Antibody Fv variants against holo-[acyl-carrier-protein] synthase

The binder covers an arginine-rich helical surface, a hydrophobic patch and a neighbouring loop on holo-[acyl-carrier-protein] synthase from Salmonella enteritidis PT4. All structures and binding effects here are model predictions, not experimental findings.

Target: MAILGLGTDIVEIARIEAVISRSGERLARRVLSDNEWAIWETHQQPVRFLAKRFAVKEAAAKAFGTGIRNGLAFNQFEVFNDELGKPRLRLWGEALTLAEKLGVAHMHVTLADERHYACATVILES

Starting Fv: VH: QVQLVQSGAEVKKPGASVKVSCKAFGYYFLQYDIHWVRQAPGQGLEWVGWIDAEDGETNYAQKFQGRVTMTRDTSISTAYMELSRLRSDDTAVYYCARPRSLYKPIAIWGQGTMVTVSS VL: DIQMTQSPSSVSASVGDRVTIACRASESISTSLNWYQQRPGKAPQLLIYAANDLQSGVPSRFSGSGSGTDFTLTINSLQPEDFATYYCQQEYTTTQTFGGGTKLEIK

In silico complex, binder last:
């Protein structure tokens, strides 16, 4: 078993808020999968929810070593919680194809937030 | 590598139109807006507008309302800016540009397209 | 459209000097103010976003401050490579606006 990639990202929550204030739902539609959108629509802290999701997806893109490139879109990286409440990553479309091509068997996600920041780390493992 | 590649220089007469293209490479074209910014020789930067690559929604600076049309063709990852009823003061380098990320400003620029309007 | 006014239009300074460039918005833009550097013959480069956040790879001698309508860019210990024109830009509204620019001449 080998680590195929590691990525981390830190997002200032106020910056996400500023983008939402001028772009409205356009930012959320570009970042969130359909399942995440359904949660976001009624979330008590929608700015923080979006910031955390963005941090995970930036970290994932960095772990793949490509960033968002050639058909990769943020909404192809879906974050959900398993039965124990642990954050997990599900891939769709071109992101899934890339993971298969690279031999990714396991994906590990963690995220944390404080008053002003969200931080996420993603590890890709064979 | 993320890259924006623009069409070549144009020479036009006053009253004509010009259409500049901007082809995107290395990223999901629908993910980000494409902005257009111009710079007349020896002058400052002037924002022209943006287009949403996904749905084609546009926003133009007041100065260009009625003369500029921005479009895109998602099948070839290309944005266009057309400026009509050209005047000599439209002579400028026209840049397309993209945000660095969804919460950061414009940071990835095309090479620029010189448009010269001369009588 | 929100108007952005930069001052001065040009400034001459020596290597090692501290230079301050001002930018004023015609109405409040909160902290949605960016700074760009443009060297002759090159496309602009992002220096600072959100009024005071330094873009990755930008030297720490650059800093930004301000909110509302009044903003400043400060260059501490001016270097020869800092010869360029500097632009502020607001992105508070869906339409965006650049300032008129400040040409920095070293010597």
């Amino acid at each position: 078993m080998a680590i195929l990639g590691l990525g981390t990202d830190i997002v200032e929550i106020a910056r996400i808020e500023a983008v939402i204030s001028r772009s409205g739902e356009r930012l959320a539609r570009r970042v969130l999968s359909d399942n995440e959108w359904a949660i976001w629509e009624t979330h008590q802290q929608p700015v923080r929810f979006l910031a955390k999701r963005f941090a995970v997806k930036e970290a994932a893109a960095k772990a793949f070593g490509t960033g968002i490139r050639n058909g990769l879109a943020f909404n192809q990286f879906e974050v959900f919680n398993d039965e124990l409440g642990k954050p997990r990553l599900r891939l769709w479309g071109e992101a899934l194809t890339l993971a298969e091509k690279l031999g990714v068997a396991h994906m590990h996600v963690t995220l944390a937030d404080e008053r002003h920041y969200a931080c996420a780390t993603v590890i890709l493992e064979s | 590598q993320v890259q924006l590649v623009q069409s070549g220089a144009e020479v036009k007469k006053p009253g004509a139109s010009v259409k500049v293209s901007c082809k995107a490479f290395g990223y999901y074209f629908l993910q980000y807006d494409i902005h257009w910014v111009r710079q007349a020789p020896g002058q400052g930067l002037e924002w022209v507008g943006w287009i949403d690559a996904e749905d084609g929604e546009t926003n133009y600076a007041q100065k260009f309302q009625g003369r500029v049309t921005m479009t895109r063709d998602t099948s070839i990852s290309t944005a266009y800016m057309e400026l009509s009823r050209l005047r000599s003061d439209d002579t400028a380098v026209y840049y397309c540009a993209r945000p660095r990320s969804l919460y950061k400003p414009i940071a990835i620029w095309g090479q620029g397209t010189m448009v010269t309007v001369s009588s | 459209d929100i108007q952005m006014t930069q001052s001065p239009s040009s400034v001459s300074a020596s290597v090692g000097d501290r230079v301050t460039i001002a930018c004023r918005a015609s109405e409040s833009i909160s902290t949605s103010l960016n700074w760009y550097q443009q060297r002759p013959g090159k496309a602009p480069q992002l220096l600072i976003y959100a009024a005071n956040d330094l873009q990755s790879g930008v030297p720490s001698r650059f800093s930004g401050s301000g909110s509302g309508t009044d903003f400043t860019l400060t260059i501490n210990s001016l270097q020869p490579e800092d010869f360029a024109t500097y632009y502020c830009q607001q992105e508070y509204t869906t339409t965006q606006t650049f300032g008129g620019g400040t040409k920095l001449e070293i010597k």

Numbering is sequential along each chain. Binder residues carry VH or VL, and all others are the target's.

Mutant 1. In the VH Y103F, VL D53R variant, predicted binding is slightly stronger than at the start. Without the hydroxyl, VH Phe103 in CDR-H3 adds Val19, Ile20 and Val31 to its hydrophobic contacts. In CDR-L2, VL Asp53 pairs with Arg15 but lies near the like-charged Glu12, whereas arginine pairs with Glu12. Either mutation could help, and both are kept.

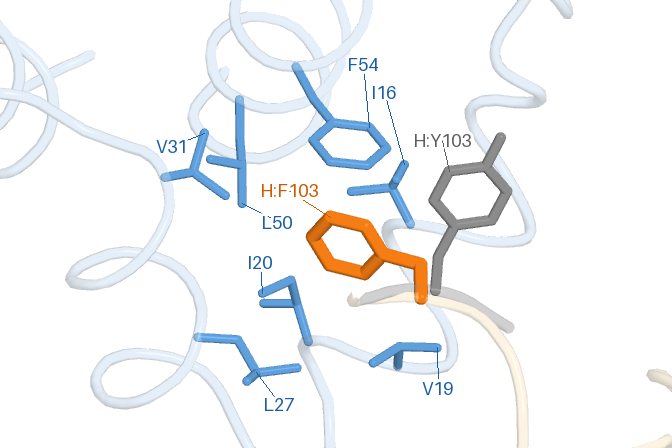
VH Y103F, old side chain gray and new orange, with target residues including Ile16, Val19 and Phe54 in blue. Throughout, dashed lines are the polar contacts of just the one model drawn; only those that persist from model to model count as bonds in the text.

Mutant 2. The VH Q31I variant shows greatly reduced predicted binding and is dropped. VH Gln31 in CDR-H1 hydrogen-bonds to the backbones of Arg30 and Phe74. An isoleucine side chain cannot, and no reliable complex emerges.

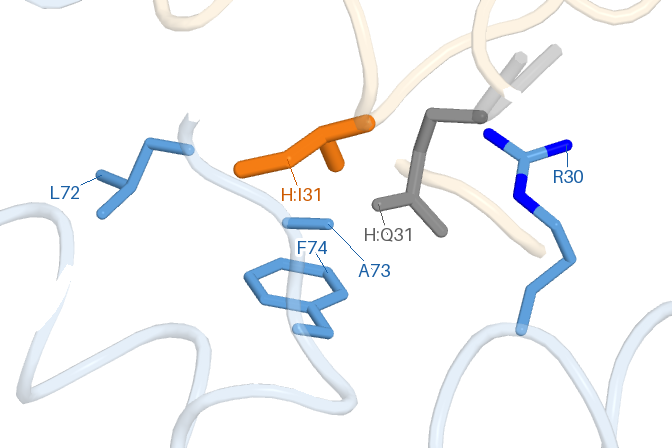
VH Q31I beside target Arg30, Ala73 and Phe74.

Mutant 3. With VH Q31M, VH K104L and VL N52S, the modelled binder grips the target worse. Methionine still lies against Phe74 but lacks glutamine's side-chain hydrogen bonds. The other two positions make little or no contact, though their effects are not separated. None is kept.

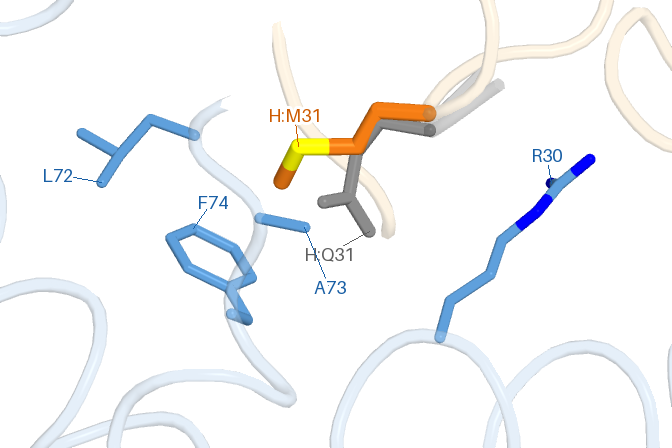
VH Q31M beside target Arg30, Ala73 and Phe74.

Mutant 4. VH Q31E, VL Q55E and VL E91D versus the best design so far: predicted worse, not kept. VH Glu31 cannot donate the hydrogen bonds that glutamine makes to the target backbone, a possible cause. VL Asp91 in CDR-L3 retains the salt bridges to Arg15 and Arg22, and VL position 55 stays off the interface.

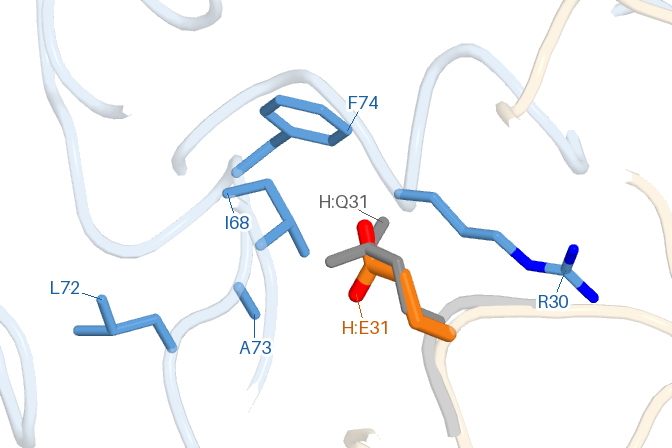
VH Q31E beside target Arg30, Ile68 and Ala73.

Mutant 5. As a result of VH Y28N, predicted affinity increases. The CDR-H1 tyrosine rests on Gly71 and Ala73. Asparagine instead hydrogen-bonds to the Leu72 backbone, while its own backbone pairs with that of Ile68. A small polar residue seems to fit this target loop more closely, and it is carried forward.

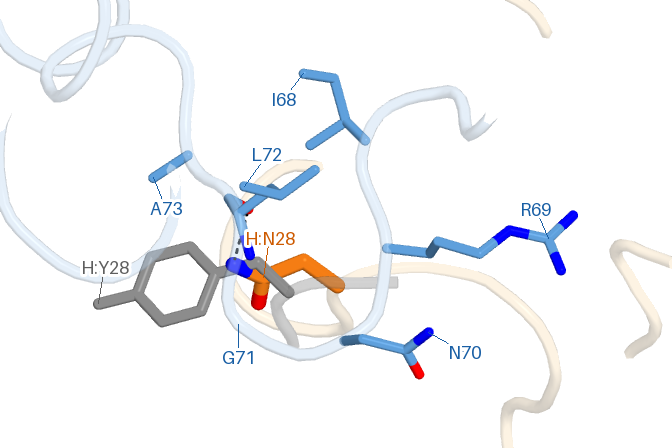
VH Y28N beside target residues Ile68 to Ala73.

Mutant 6. In the VH Y32M, L102Y, K104W variant, predicted binding is far weaker than in the best design so far. VH Met32 meets Ile68, VH Tyr102 bonds to the Arg30 and Phe74 backbones, and VH Trp104 enters the hydrophobic patch. However, the pose moves and VH Asn28 loses its loop bonds, perhaps because of the added CDR-H3 bulk. All three are dropped.

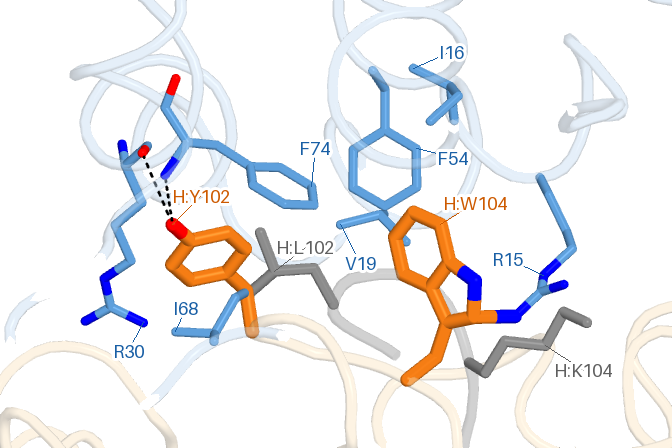
VH L102Y and K104W with target Ile16, Arg30, Phe54 and Phe74.

Mutant 7. The VH Q31M variant shows sharply reduced predicted binding and is not kept. Glutamine here touches Arg30, Ile68 and Ala73 and bonds to the Phe74 backbone. Losing that bond may matter in this background, but there is no dependable structure to check.

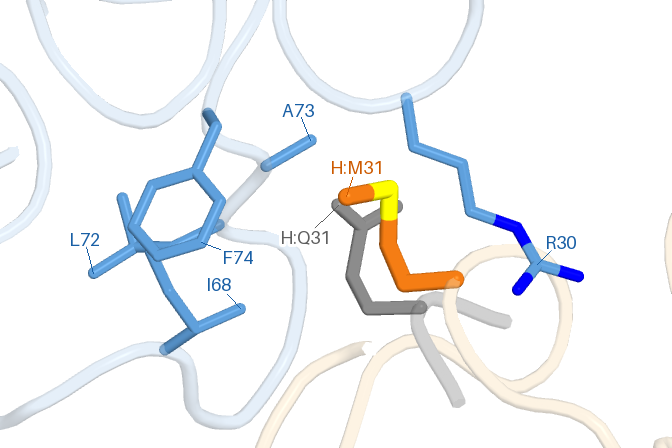
VH Q31M with target Arg30, Ile68 and Phe74.

Mutant 8. With VH E54D, VH L102F and VL E91D, the binder is predicted to grip far worse and cannot be placed reliably. Two acids that pair with target arginines become shorter, and the leucine against Phe54 and Phe74 becomes bulkier. Lost reach or crowding could be responsible. The set is dropped.

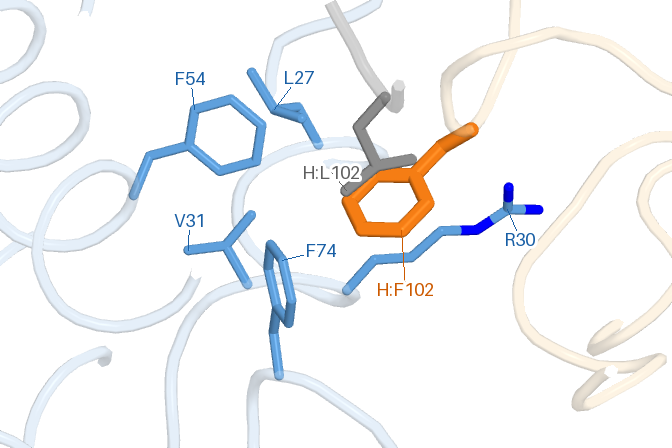
VH L102F with target Leu27, Phe54 and Phe74.

Mutant 9. VH Q31M, A53P and F103D versus the best design so far: predicted better, all kept. VH Met31 lies against Ile68, Ala73 and Phe74, and VH Pro53 in CDR-H2 grazes Arg30. VH Asp103 keeps the backbone bond to Arg15 and the Phe54 contact but sheds the other hydrophobic contacts. The contacts do not explain the gain. Since methionine alone fares badly, its partners presumably compensate, perhaps through loop shape or negative charge near the arginines.

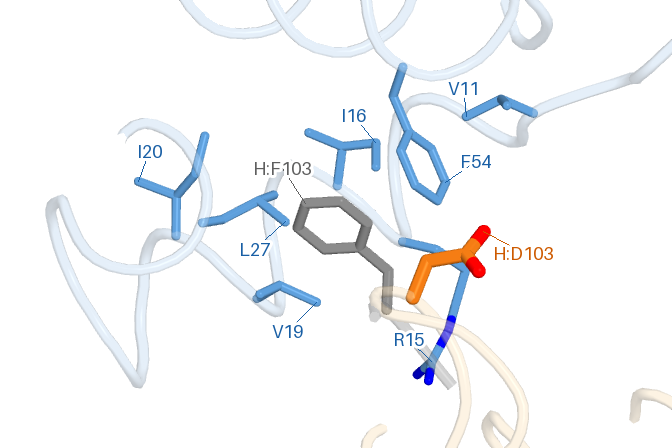
VH F103D with target Arg15, Ile16 and Phe54.

Mutant 10. As a result of VL R53K, predicted affinity roughly holds. Lysine preserves the salt bridge to Glu12, suggesting that either positive side chain serves. Arginine stays.

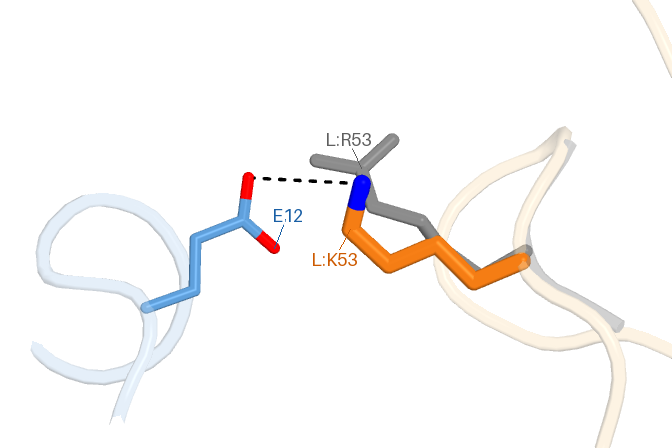
VL R53K beside target Glu12.

Mutant 11. In the VL E91D variant, predicted binding is far weaker, with no trustworthy pose. Glutamate bridges Arg15 and Arg22, and it stays. Aspartate makes both bridges in mutant 4, so its shorter reach is at most a partial explanation.

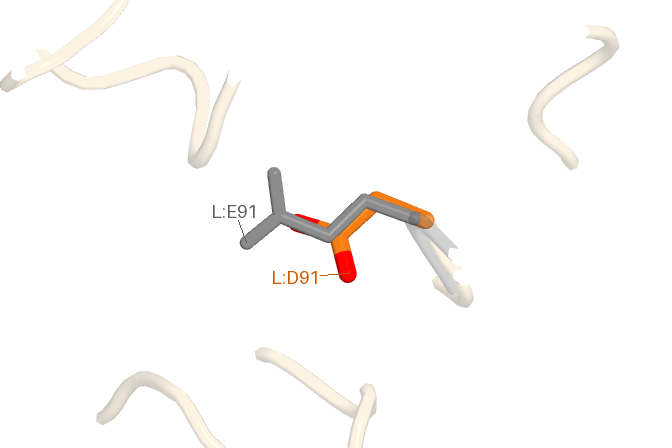
VL E91D, with the previous binder laid onto the new pose.

Mutant 12. The VH N28F, VH L102F, VL T94S variant shows much reduced predicted binding and is dropped. VH Phe28 trades the loop hydrogen bonds for hydrophobic contacts, VH Phe102 leaves Phe74, and VL Ser94 makes no stable contact. The binder shifts and VH Asp103 loses Arg15 and Phe54, possibly because the two rings need more room.

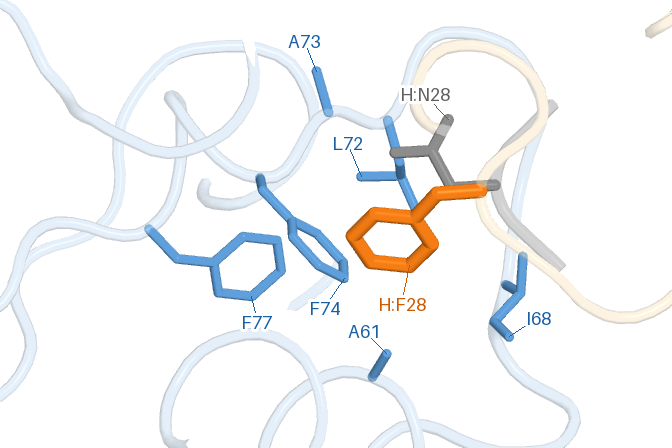
VH N28F near target Ile68, Phe74 and Phe77, with the previous binder laid onto the new pose.

Mutant 13. With VH D52E, VH K104W and VL T94Y, the predicted grip is far worse and the placement uncertain. VH Asp52 in CDR-H2 pairs with Arg26 and Arg30, a geometry that a longer acid may upset. Large rings at the two peripheral positions could also interfere. None is kept.

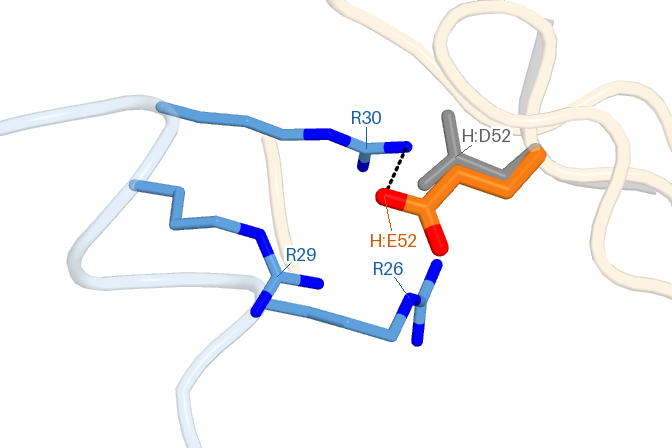
VH D52E with target Arg26, Arg29 and Arg30.

Mutant 14. VH Y32R and VL Y92D versus the best design so far: predicted far worse, not kept. The tyrosines only brush Arg30 and Arg22, respectively, and the mutant has no reliable pose, so contacts leave the loss unexplained.

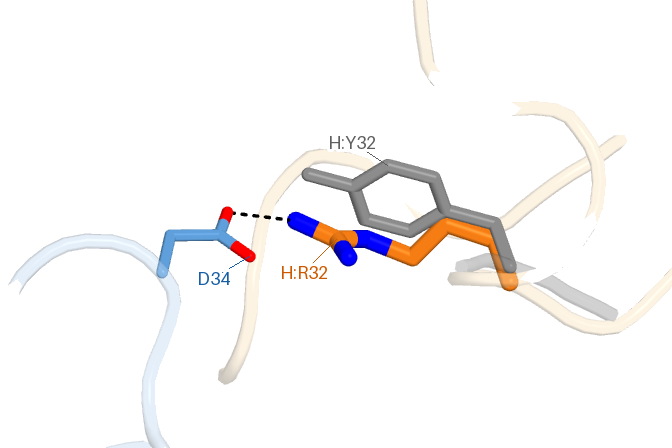
VH Y32R near target Asp34, with the previous binder laid onto the new pose.

Mutant 15. As a result of VL Q96F, predicted affinity increases slightly. The CDR-L3 glutamine has no lasting contact, whereas phenylalanine rests against Arg22, and VL Tyr49 regains Arg15. An aromatic face plausibly suits arginine's flat, charged group. The mutation is kept.

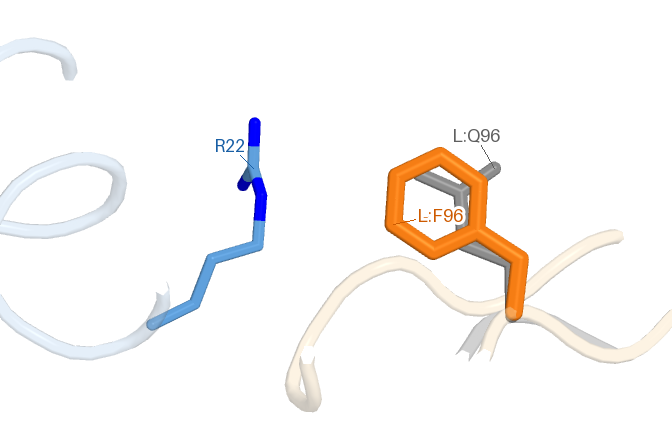
VL Q96F beside target Arg22.

Mutant 16. In the VH N28T, Y32E variant, predicted binding is about as strong as in the best design so far. VH Thr28 preserves the loop bonds and adds others to the Ile68 and Arg69 backbones, while VH Glu32 remains peripheral. VH Met31 loses its Arg30 bond and VL Tyr49 its Arg15 contact, which may offset the additions. Neither mutation is kept.

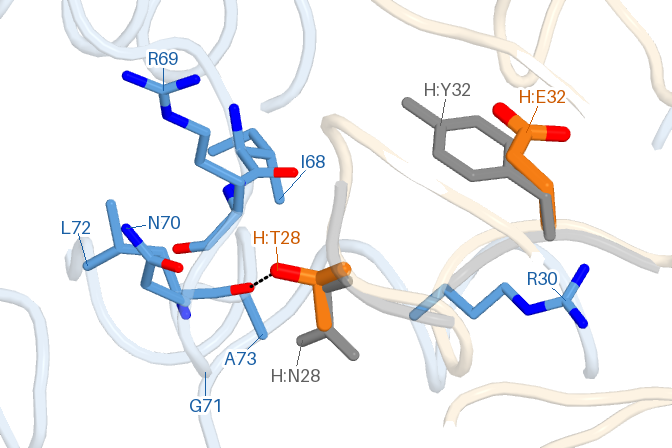
VH N28T and Y32E with target Arg30 and Ile68 to Ala73.

Mutant 17. The VH K104H, P105Q variant shows greatly reduced predicted binding and is dropped. VH His104 gains Val19 and Arg22, while VH Gln105 only skims Arg15. VH Asp103 loses Phe54 and its backbone bond to Arg15, and the backbone pairing of VH Asn28 slips from Ile68 to Arg69. The new contacts appear to displace more useful ones.

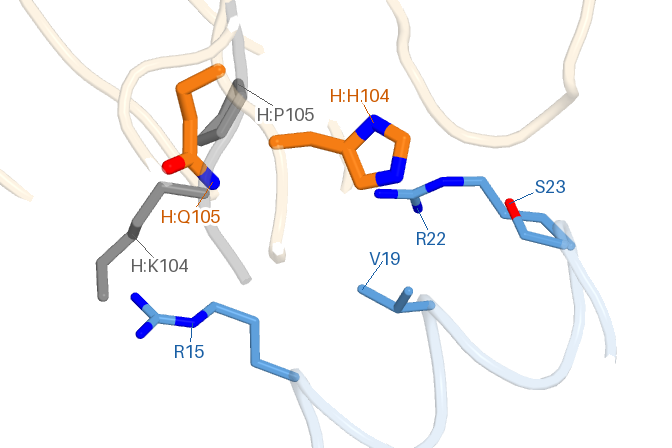
VH K104H and P105Q with target Arg15, Val19 and Arg22.

The best design overall is mutant 15, carrying VH Y28N, Q31M, A53P and Y103D with VL D53R and Q96F. It is predicted to bind far better than the start, and its interface is modelled with confidence.

Final Fv: VH: QVQLVQSGAEVKKPGASVKVSCKAFGYNFLMYDIHWVRQAPGQGLEWVGWIDPEDGETNYAQKFQGRVTMTRDTSISTAYMELSRLRSDDTAVYYCARPRSLDKPIAIWGQGTMVTVSS VL: DIQMTQSPSSVSASVGDRVTIACRASESISTSLNWYQQRPGKAPQLLIYAANRLQSGVPSRFSGSGSGTDFTLTINSLQPEDFATYYCQQEYTTTFTFGGGTKLEIK

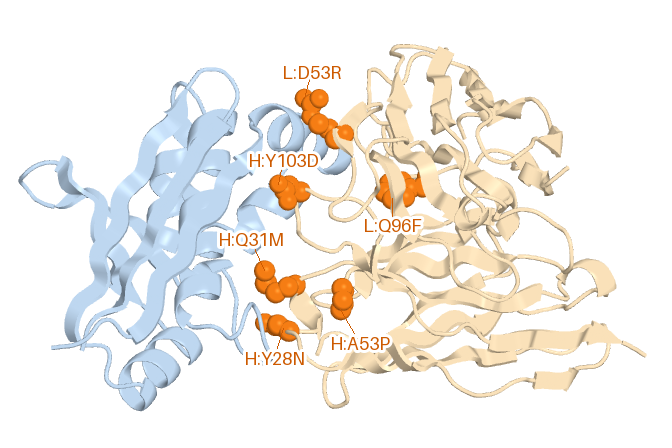
The final complex, target pale blue and binder pale orange, with side chains that differ from the start as orange spheres.

The predictions favor acids and aromatic rings around the target's arginines. VH Asp33 and VH Asp52 pair with Arg26 and Arg30, and VL Glu91 with Arg15 and Arg22, while VH Trp50, VL Tyr49 and VL Phe96 lie against Arg26, Arg15 and Arg22. They also favor a positive residue at VL 53 for Glu12, leucine at VH 102 for the hydrophobic patch, and a small hydrogen-bonding residue at VH 28 for the loop backbone. VH 31 depends on context: methionine comes out ahead only alongside VH Pro53 and VH Asp103.

The predictions argue against shortening VL Glu91 or replacing VH Gln31 with a hydrophobic residue on its own. Rings at VH 102 or VH 104 also look best avoided, although they appear only in combination with other mutations.